# A helical minibinder on the strand face of a DUF4468 protein

The surface this binder covers, on a DUF4468 domain-containing protein from Bacteroidota, consists mostly of β-strands, bordered by loops and a short helical stretch. Nonpolar side chains run across it, with acidic ones at the edges. All structures and outcomes here come from modelling and await experimental testing.

Target: MMKKRFLIFALVLLGYHTSFSQCEIIIDAVDEFDSTKVISAQIVSFGYLVPSNFETVDGPLLIEEAKMLFSYTESDSINAFIMTIAVPEFKYQPVESGFNVLFKMSDSTVVEAVYNVPSKGVFDKRINMQVYQHALIIPFELFFRLTEAKIEKIRINYPKQKRTFHLSEEQQQAVLEAIRCVGEASGYYPLRP

Starting binder: MEDKRIIDELIEYLRRKEEQGEDIDDYFDDDDDTKEYIKKALPKFRKFLSKINYIISDIFFPR

A model of the two together, with the target as the first chain:
């Protein structure tokens, strides 16, 4: 009796499900021992490396893109947004914890200094490179700006060199979508409490 | 109780410490409750970061 209307409804639902791929929560977990909560959106590849010891006529040789994971985390009385970036390098690139990562936002001439808690490198035998994981602590004040403006450039100030990632328009948009995705899942976007 | 922006306070503390060098503690000596709160939060923050880094590392380097 209502088969035609039901079929149209089902097609709309299928279309809606297929267009929802721009926000995918890949971690939504609570640690069973200490109640630590982690919500993370999809991984975004971005930028390209500028090898300090090798250049071509077309500019620096790009070996491997960096990867970004945006997370909301909650444990005891501490909740925080964390942007984790995985950066492949050919050689040892130690950096201390500190404000050694800079964001250049698309809507501002002011650069944001971001607190970095680096890890030691992990050798990835699939690409024959060391991959360094930088945990960038995002205060709520900065998070709210990141939901409204795109990151154009990210710079890491290593002790002996500076590494700058230039994000394409597509990469800037993908990062914004991942940040908003985590904001929605954690309840801090689009409405601020 | 809104447990909201402790991380913003911790990051601001760390920023001031980096800008002022080792003398930042002398400038914060006027509020024992705030200083006490930060001292209690820092060890928890370090453990928190270590835990999160371990979880996230598994995402970038799957077995």
């Amino acid at each position: 009796m209502m088969k035609k209307r039901f079929l149209i409804f089902a097609l709309v639902l299928l279309g809606y499900h297929t267009s929802f791929s721009q926000c995918e929560i890949i971690i939504d977990a609570v640690d069973e021992f200490d109640s630590t909560k982690v919500i993370s959106a999809q991984i975004v590849s971005f930028g390209y490396l500028v090898p300090s010891n090798f250049e071509t006529v077309d500019g620096p040789l790009l070996i491997e893109e960096a990867k970004m994971l945006f997370s909301y985390t909650e444990s005891d009385s501490i909740n925080a947004f964390i942007m984790t970036i995985a950066v492949p390098e050919f050689k040892y690139q130690p950096v201390e914890s500190g404000f050694n990562v800079l964001f250049k936002m698309s809507d501002s001439t002011v650069v944001e200094a971001v607190y970095n808690v680096p890890s030691k490198g992990v050798f990835d035998k699939r690409i024959n490179m060391q991959v360094y994981q930088h945990a960038l602590i995002i205060p709520f004040e900065l998070f709210f700006r990141l939901t409204e403006a795109k990151i154009e450039k990210i710079r890491i100030n290593y002790p002996k060199q500076k590494r700058t990632f230039h994000l394409s328009e597509e990469q800037q948009q993908a990062v914004l979508e991942a940040i908003r995705c985590v904001g929605e899942a954690s309840g801090y976007y689009p409405l601020r409490p | 109780m809104e447990d909201k922006r402790i991380i913003d306070e911790l990051i601001e503390y760390l920023r001031r410490k980096e800008e002022q060098g080792e003398d930042i503690d002398d400038y914060f000596d006027d509020d024992d409750d705030t200083k006490e709160y930060i001292k209690k939060a820092l060890p928890k923050f370090r453990k928190f970061l270590s835990k999160i880094n371990y979880i996230i590392s598994d995402i970038f380097f799957p077995r």

The binder lays two helices on this surface. Helix 1 runs past target F140, I137, Y115 and F99, while helix 2 crosses the strands near T73, T84 and L69. Each variant is built on and compared with the reference, the best design so far. Changes always name binder residues.

## D3E

D3E is predicted to be tolerated, leaving the rank about level. D3, early in helix 1, only grazes target S77 and N79, and the longer glutamate finds no lasting partner. The starting design remains the reference.

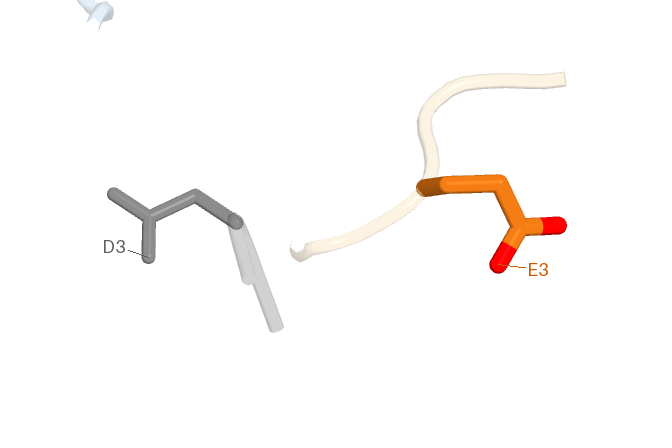
D3E, with no target residue near enough to draw; close-ups show old side chains in gray, new in orange and target residues in blue. Here and below, any dashes link polar atoms that lie close in one sampled model; the text goes by what most predictions agree on, which may be fewer bonds.

## D3R + K4L + R5Y + D8P

D3R + K4L + R5Y + D8P ranks far lower. No reliable pose emerges. In the reference, R5 rests on target F140 and F144, and D8 hydrogen-bonds to the backbone of target F140 and E141. Proline cannot reproduce those side-chain bonds and may distort helix 1, though the other changes could also contribute.

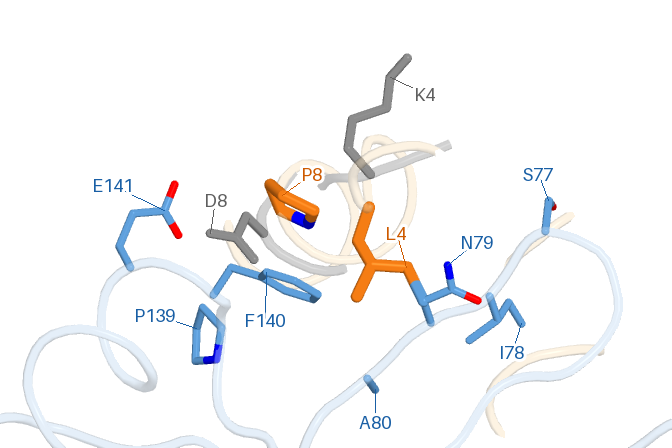
K4L and D8P near target N79, P139, F140 and E141.

## K51Y

With K51Y, computed binding goes down sharply. K51, in helix 2, forms a salt bridge with target D34, whereas the tyrosine variant has no dependable placement. A bulky ring probably suits this acidic edge less well than a flexible polar chain.

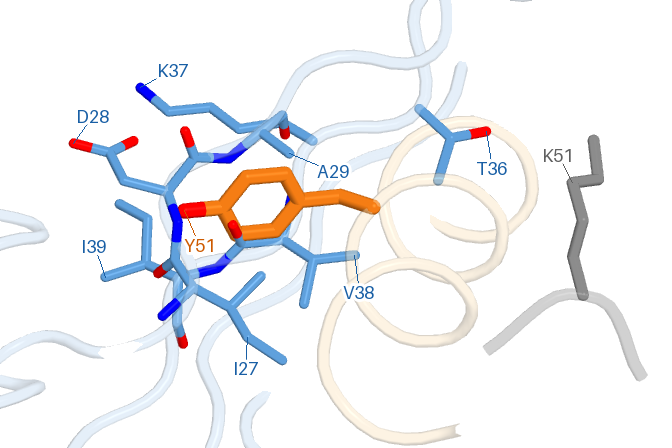
K51Y laid onto the earlier pose, near target I27, T36 and V38.

## D3K

D3K ranks higher and becomes the reference. The lysine makes no persistent contact, although binder R5 gains a hydrogen bond to the backbone of target P193. Since glutamate made little difference, positive charge may be favored near target E74 and D76, an inference the contacts do not confirm.

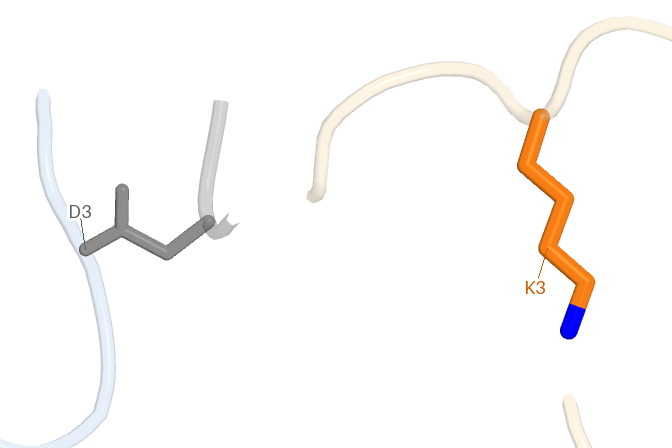
D3K, with no target residue close enough to show.

## D8S + E18N + S57T + F61Y

The predicted effect of D8S + E18N + S57T + F61Y is strongly negative. S8 bonds to target E141 but gives up aspartate's backbone bonds, and N18 loses the bond to the backbone of target F99. Binder R5 and I7 also leave target F140. T57 gains a bond to target Q133 and Y61 reaches target D124, but these additions apparently cannot offset a loosened helix 1.

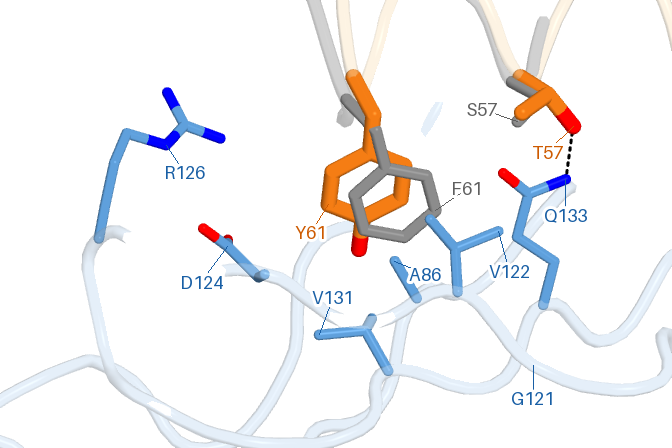
F61Y and S57T beside target V122, D124, V131 and Q133.

## I11V + L14E + F48I + K51I

I11V + L14E + F48I + K51I underperforms badly in silico. Its pose is uncertain. Binder I11 and L14 normally cover target F99 and Y115, so the variant shrinks one nonpolar contact and charges the other. It also trims the side chain lying on target T73 and removes K51's salt bridges, which in this reference reach target D31 and D34. Any of these could be costly.

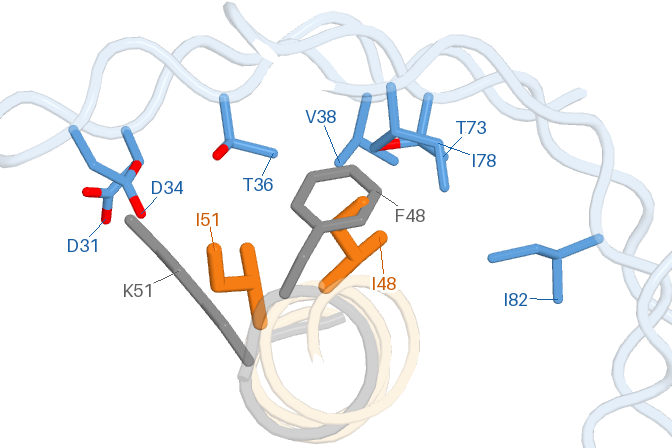
F48I and K51I near target D31, D34, T36 and T73.

## K4N + R15V + F45V + L49W

K4N + R15V + F45V + L49W is predicted to be very damaging. The model cannot place it with confidence. In the reference, R15 lies on target F99, F45 on target I78 and I137, and L49 on target V117 and I137. Tryptophan may crowd that last site, but its effect is not isolated.

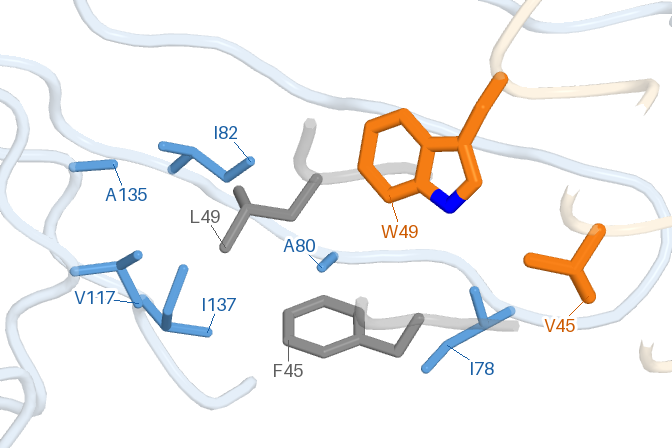
L49W and F45V laid onto the earlier pose, near target I78, V117 and I137.

## A41E

A41E leaves computed binding essentially unchanged. Alanine has no regular partner at this helix 2 position, while glutamate hydrogen-bonds to target S77. A peripheral bond competes with water, which may explain the lack of gain. The change is not kept.

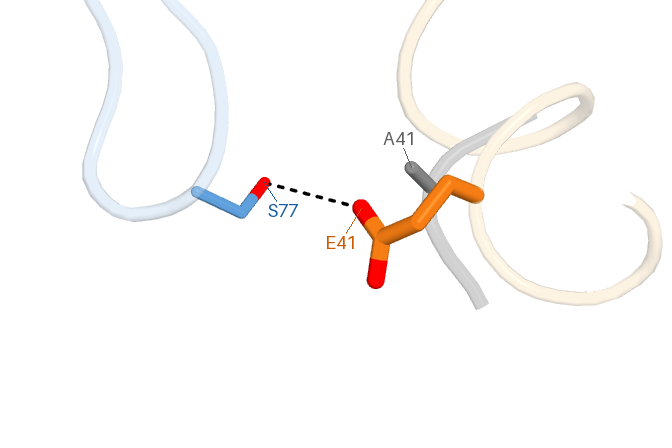
A41E beside target S77.

## D33E + F48L + F61L

D33E + F48L + F61L outperforms the reference in silico and replaces it. L48 keeps target T73 and E74, trading T36 and S75 for I78. In the binder's tail, L61 adds target Q133 to V122 and V131. Binder I52 gains target V38 and P62 gains V122, suggesting that the smaller leucines let their neighbors settle closer. Position 33 remains off the interface.

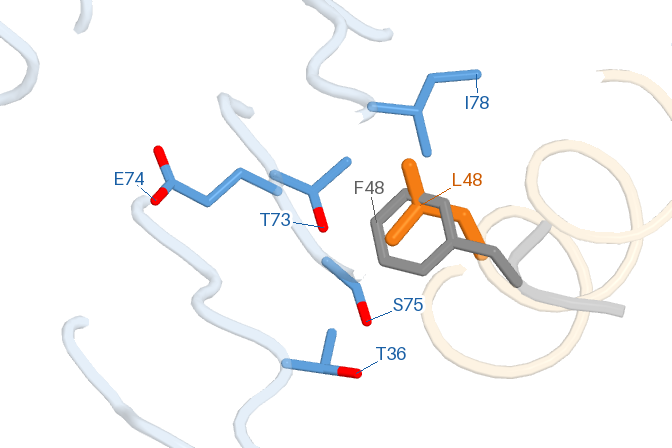
F48L among target T36, T73, E74, S75 and I78.

## S57Y

Computed binding goes down with S57Y. Serine, late in helix 2, just brushes target Q133, and tyrosine only skims Q133 and V122. Meanwhile binder L61 and P62 lose target V122, and I52 loses V38. The ring seems to displace useful packing while supplying little itself.

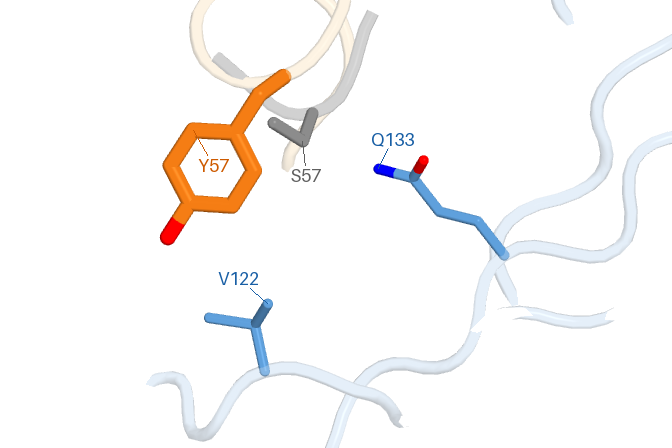
S57Y near target V122 and Q133.

## D8F + L14D + I24Y + K47A

D8F + L14D + I24Y + K47A ranks much lower. No convincing pose is found. Phenylalanine cannot make D8's bonds to the target backbone, and aspartate puts a charge where L14 met target F99 and Y115. These are likelier causes than the changes at I24 and K47, which hardly touch the target.

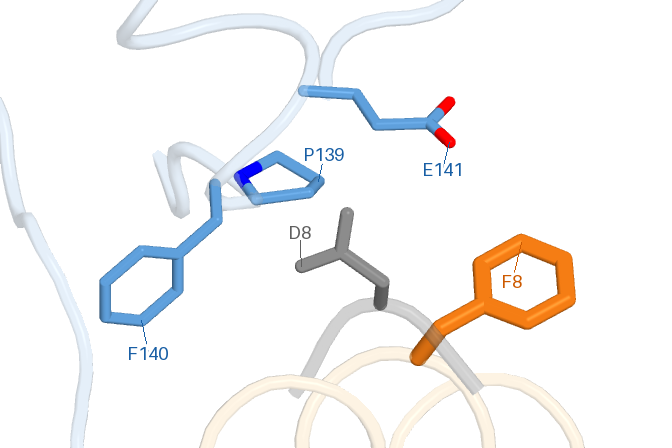
D8F near target P139, F140 and E141.

## R15Y + A41W + F45V + K51Q

R15Y + A41W + F45V + K51Q is predicted to be tolerated, with no clear gain, so the reference stays. Y15 still lies on target F99. V45 loses target I137, while W41 settles on target I78, perhaps compensating. Q51 replaces the salt bridges with hydrogen bonds to target D34 and T36, so a neutral polar side chain appears workable here, at least in this combination.

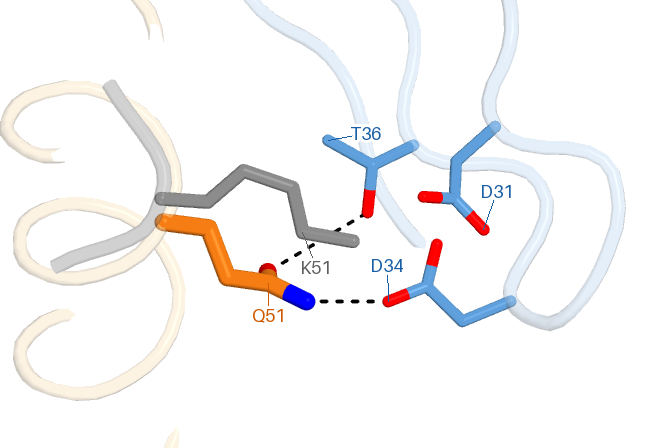
K51Q with target D31, D34 and T36.

## I11D

I11D alone has a large negative predicted effect. Isoleucine sits amid target F99, Y115, I137 and P139. With aspartate the binder shifts, and position 11 ends up against target F90 and K91. The cost of burying a charge in the original nonpolar patch probably drives the move.

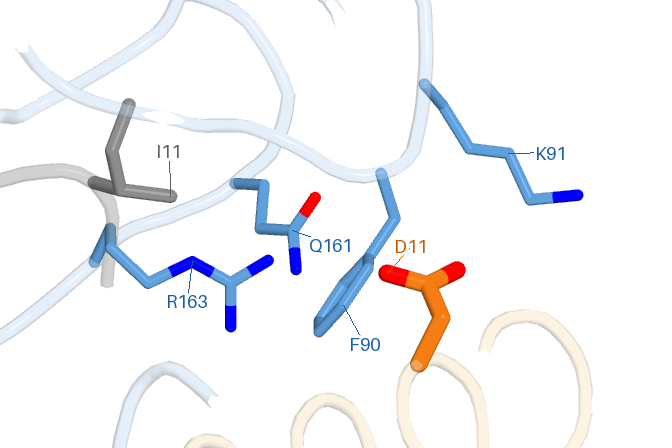
I11D in the new pose, near target F90 and K91.

## K4E + E18F + K44E + I56A

K4E + E18F + K44E + I56A is predicted to be advantageous and is carried forward. Unlike the lysine, E4 engages the target, lying against F140 and hydrogen-bonding to Y188. F18 exchanges a backbone bond for nonpolar contact across target G98 and F99. E44 bonds to target S75 instead of D76, and A56 keeps target T84 but releases L69. Binder K3 now forms a salt bridge with target E74. No single change can be credited.

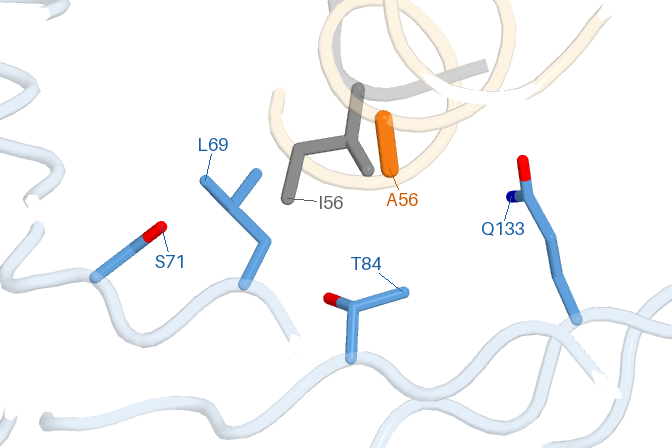
I56A near target L69, S71, T84 and Q133.

## Q20K + D25L + I55L

Q20K + D25L + I55L ranks lower and is dropped. Positions 20 and 25 stay clear of the target, and L55 meets target I27 and V38 just as isoleucine does. Binder L48 loses target I78 and I59 loses L69, but other contacts form, leaving the decline without a clear explanation.

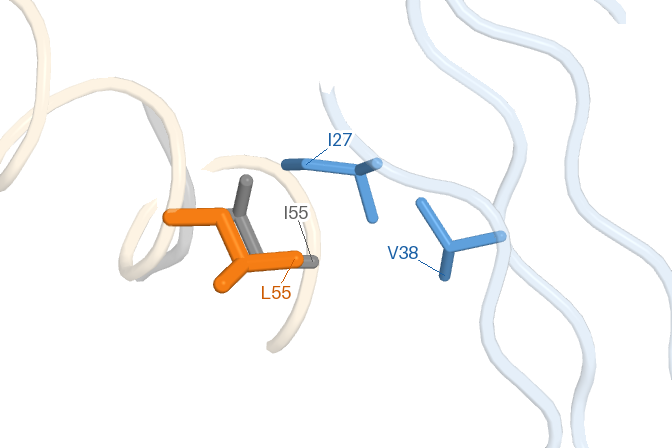
I55L against target I27 and V38.

## The resulting design

The best design carries D3K + K4E + E18F + D33E + K44E + F48L + I56A + F61L. It ranks far higher than the start, with a confidently modelled interface.

Final binder: MEKERIIDELIEYLRRKFEQGEDIDDYFDDDDETKEYIKKALPEFRKLLSKINYIASDIFLPR

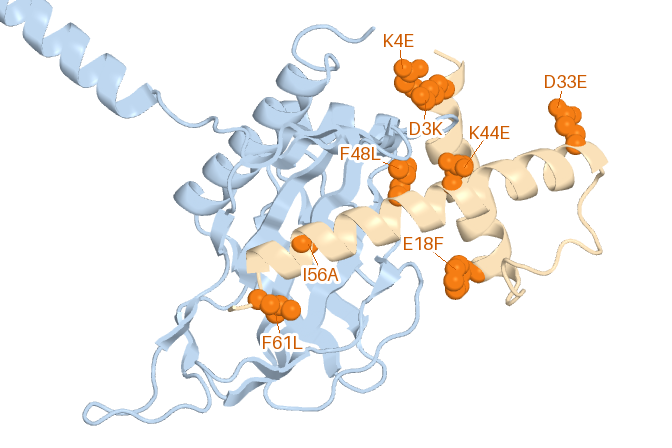
The final complex, with the target in pale blue, the binder in pale orange and changed side chains as orange spheres.

## What this target wants

The predictions favor nonpolar side chains at binder positions 7, 11, 14 and 18, covering the target from F140 through I137 and Y115 to F99. On the strands, they favor aliphatic packing from L48, L49, I52, I55, I59 and L61, alongside F60, though none of these is tested alone.

At the edges, the preferred pattern is lysine at binder position 3 near target E74, aspartate at 8 against the target's F140 and E141 backbone, and lysine or possibly glutamine at 51 facing target D34.

The clearest things to avoid are aspartate at binder position 11 and tyrosine at 51 or 57. Replacing D8 or making position 14 acidic also looks unfavorable, although that evidence comes only from combined changes.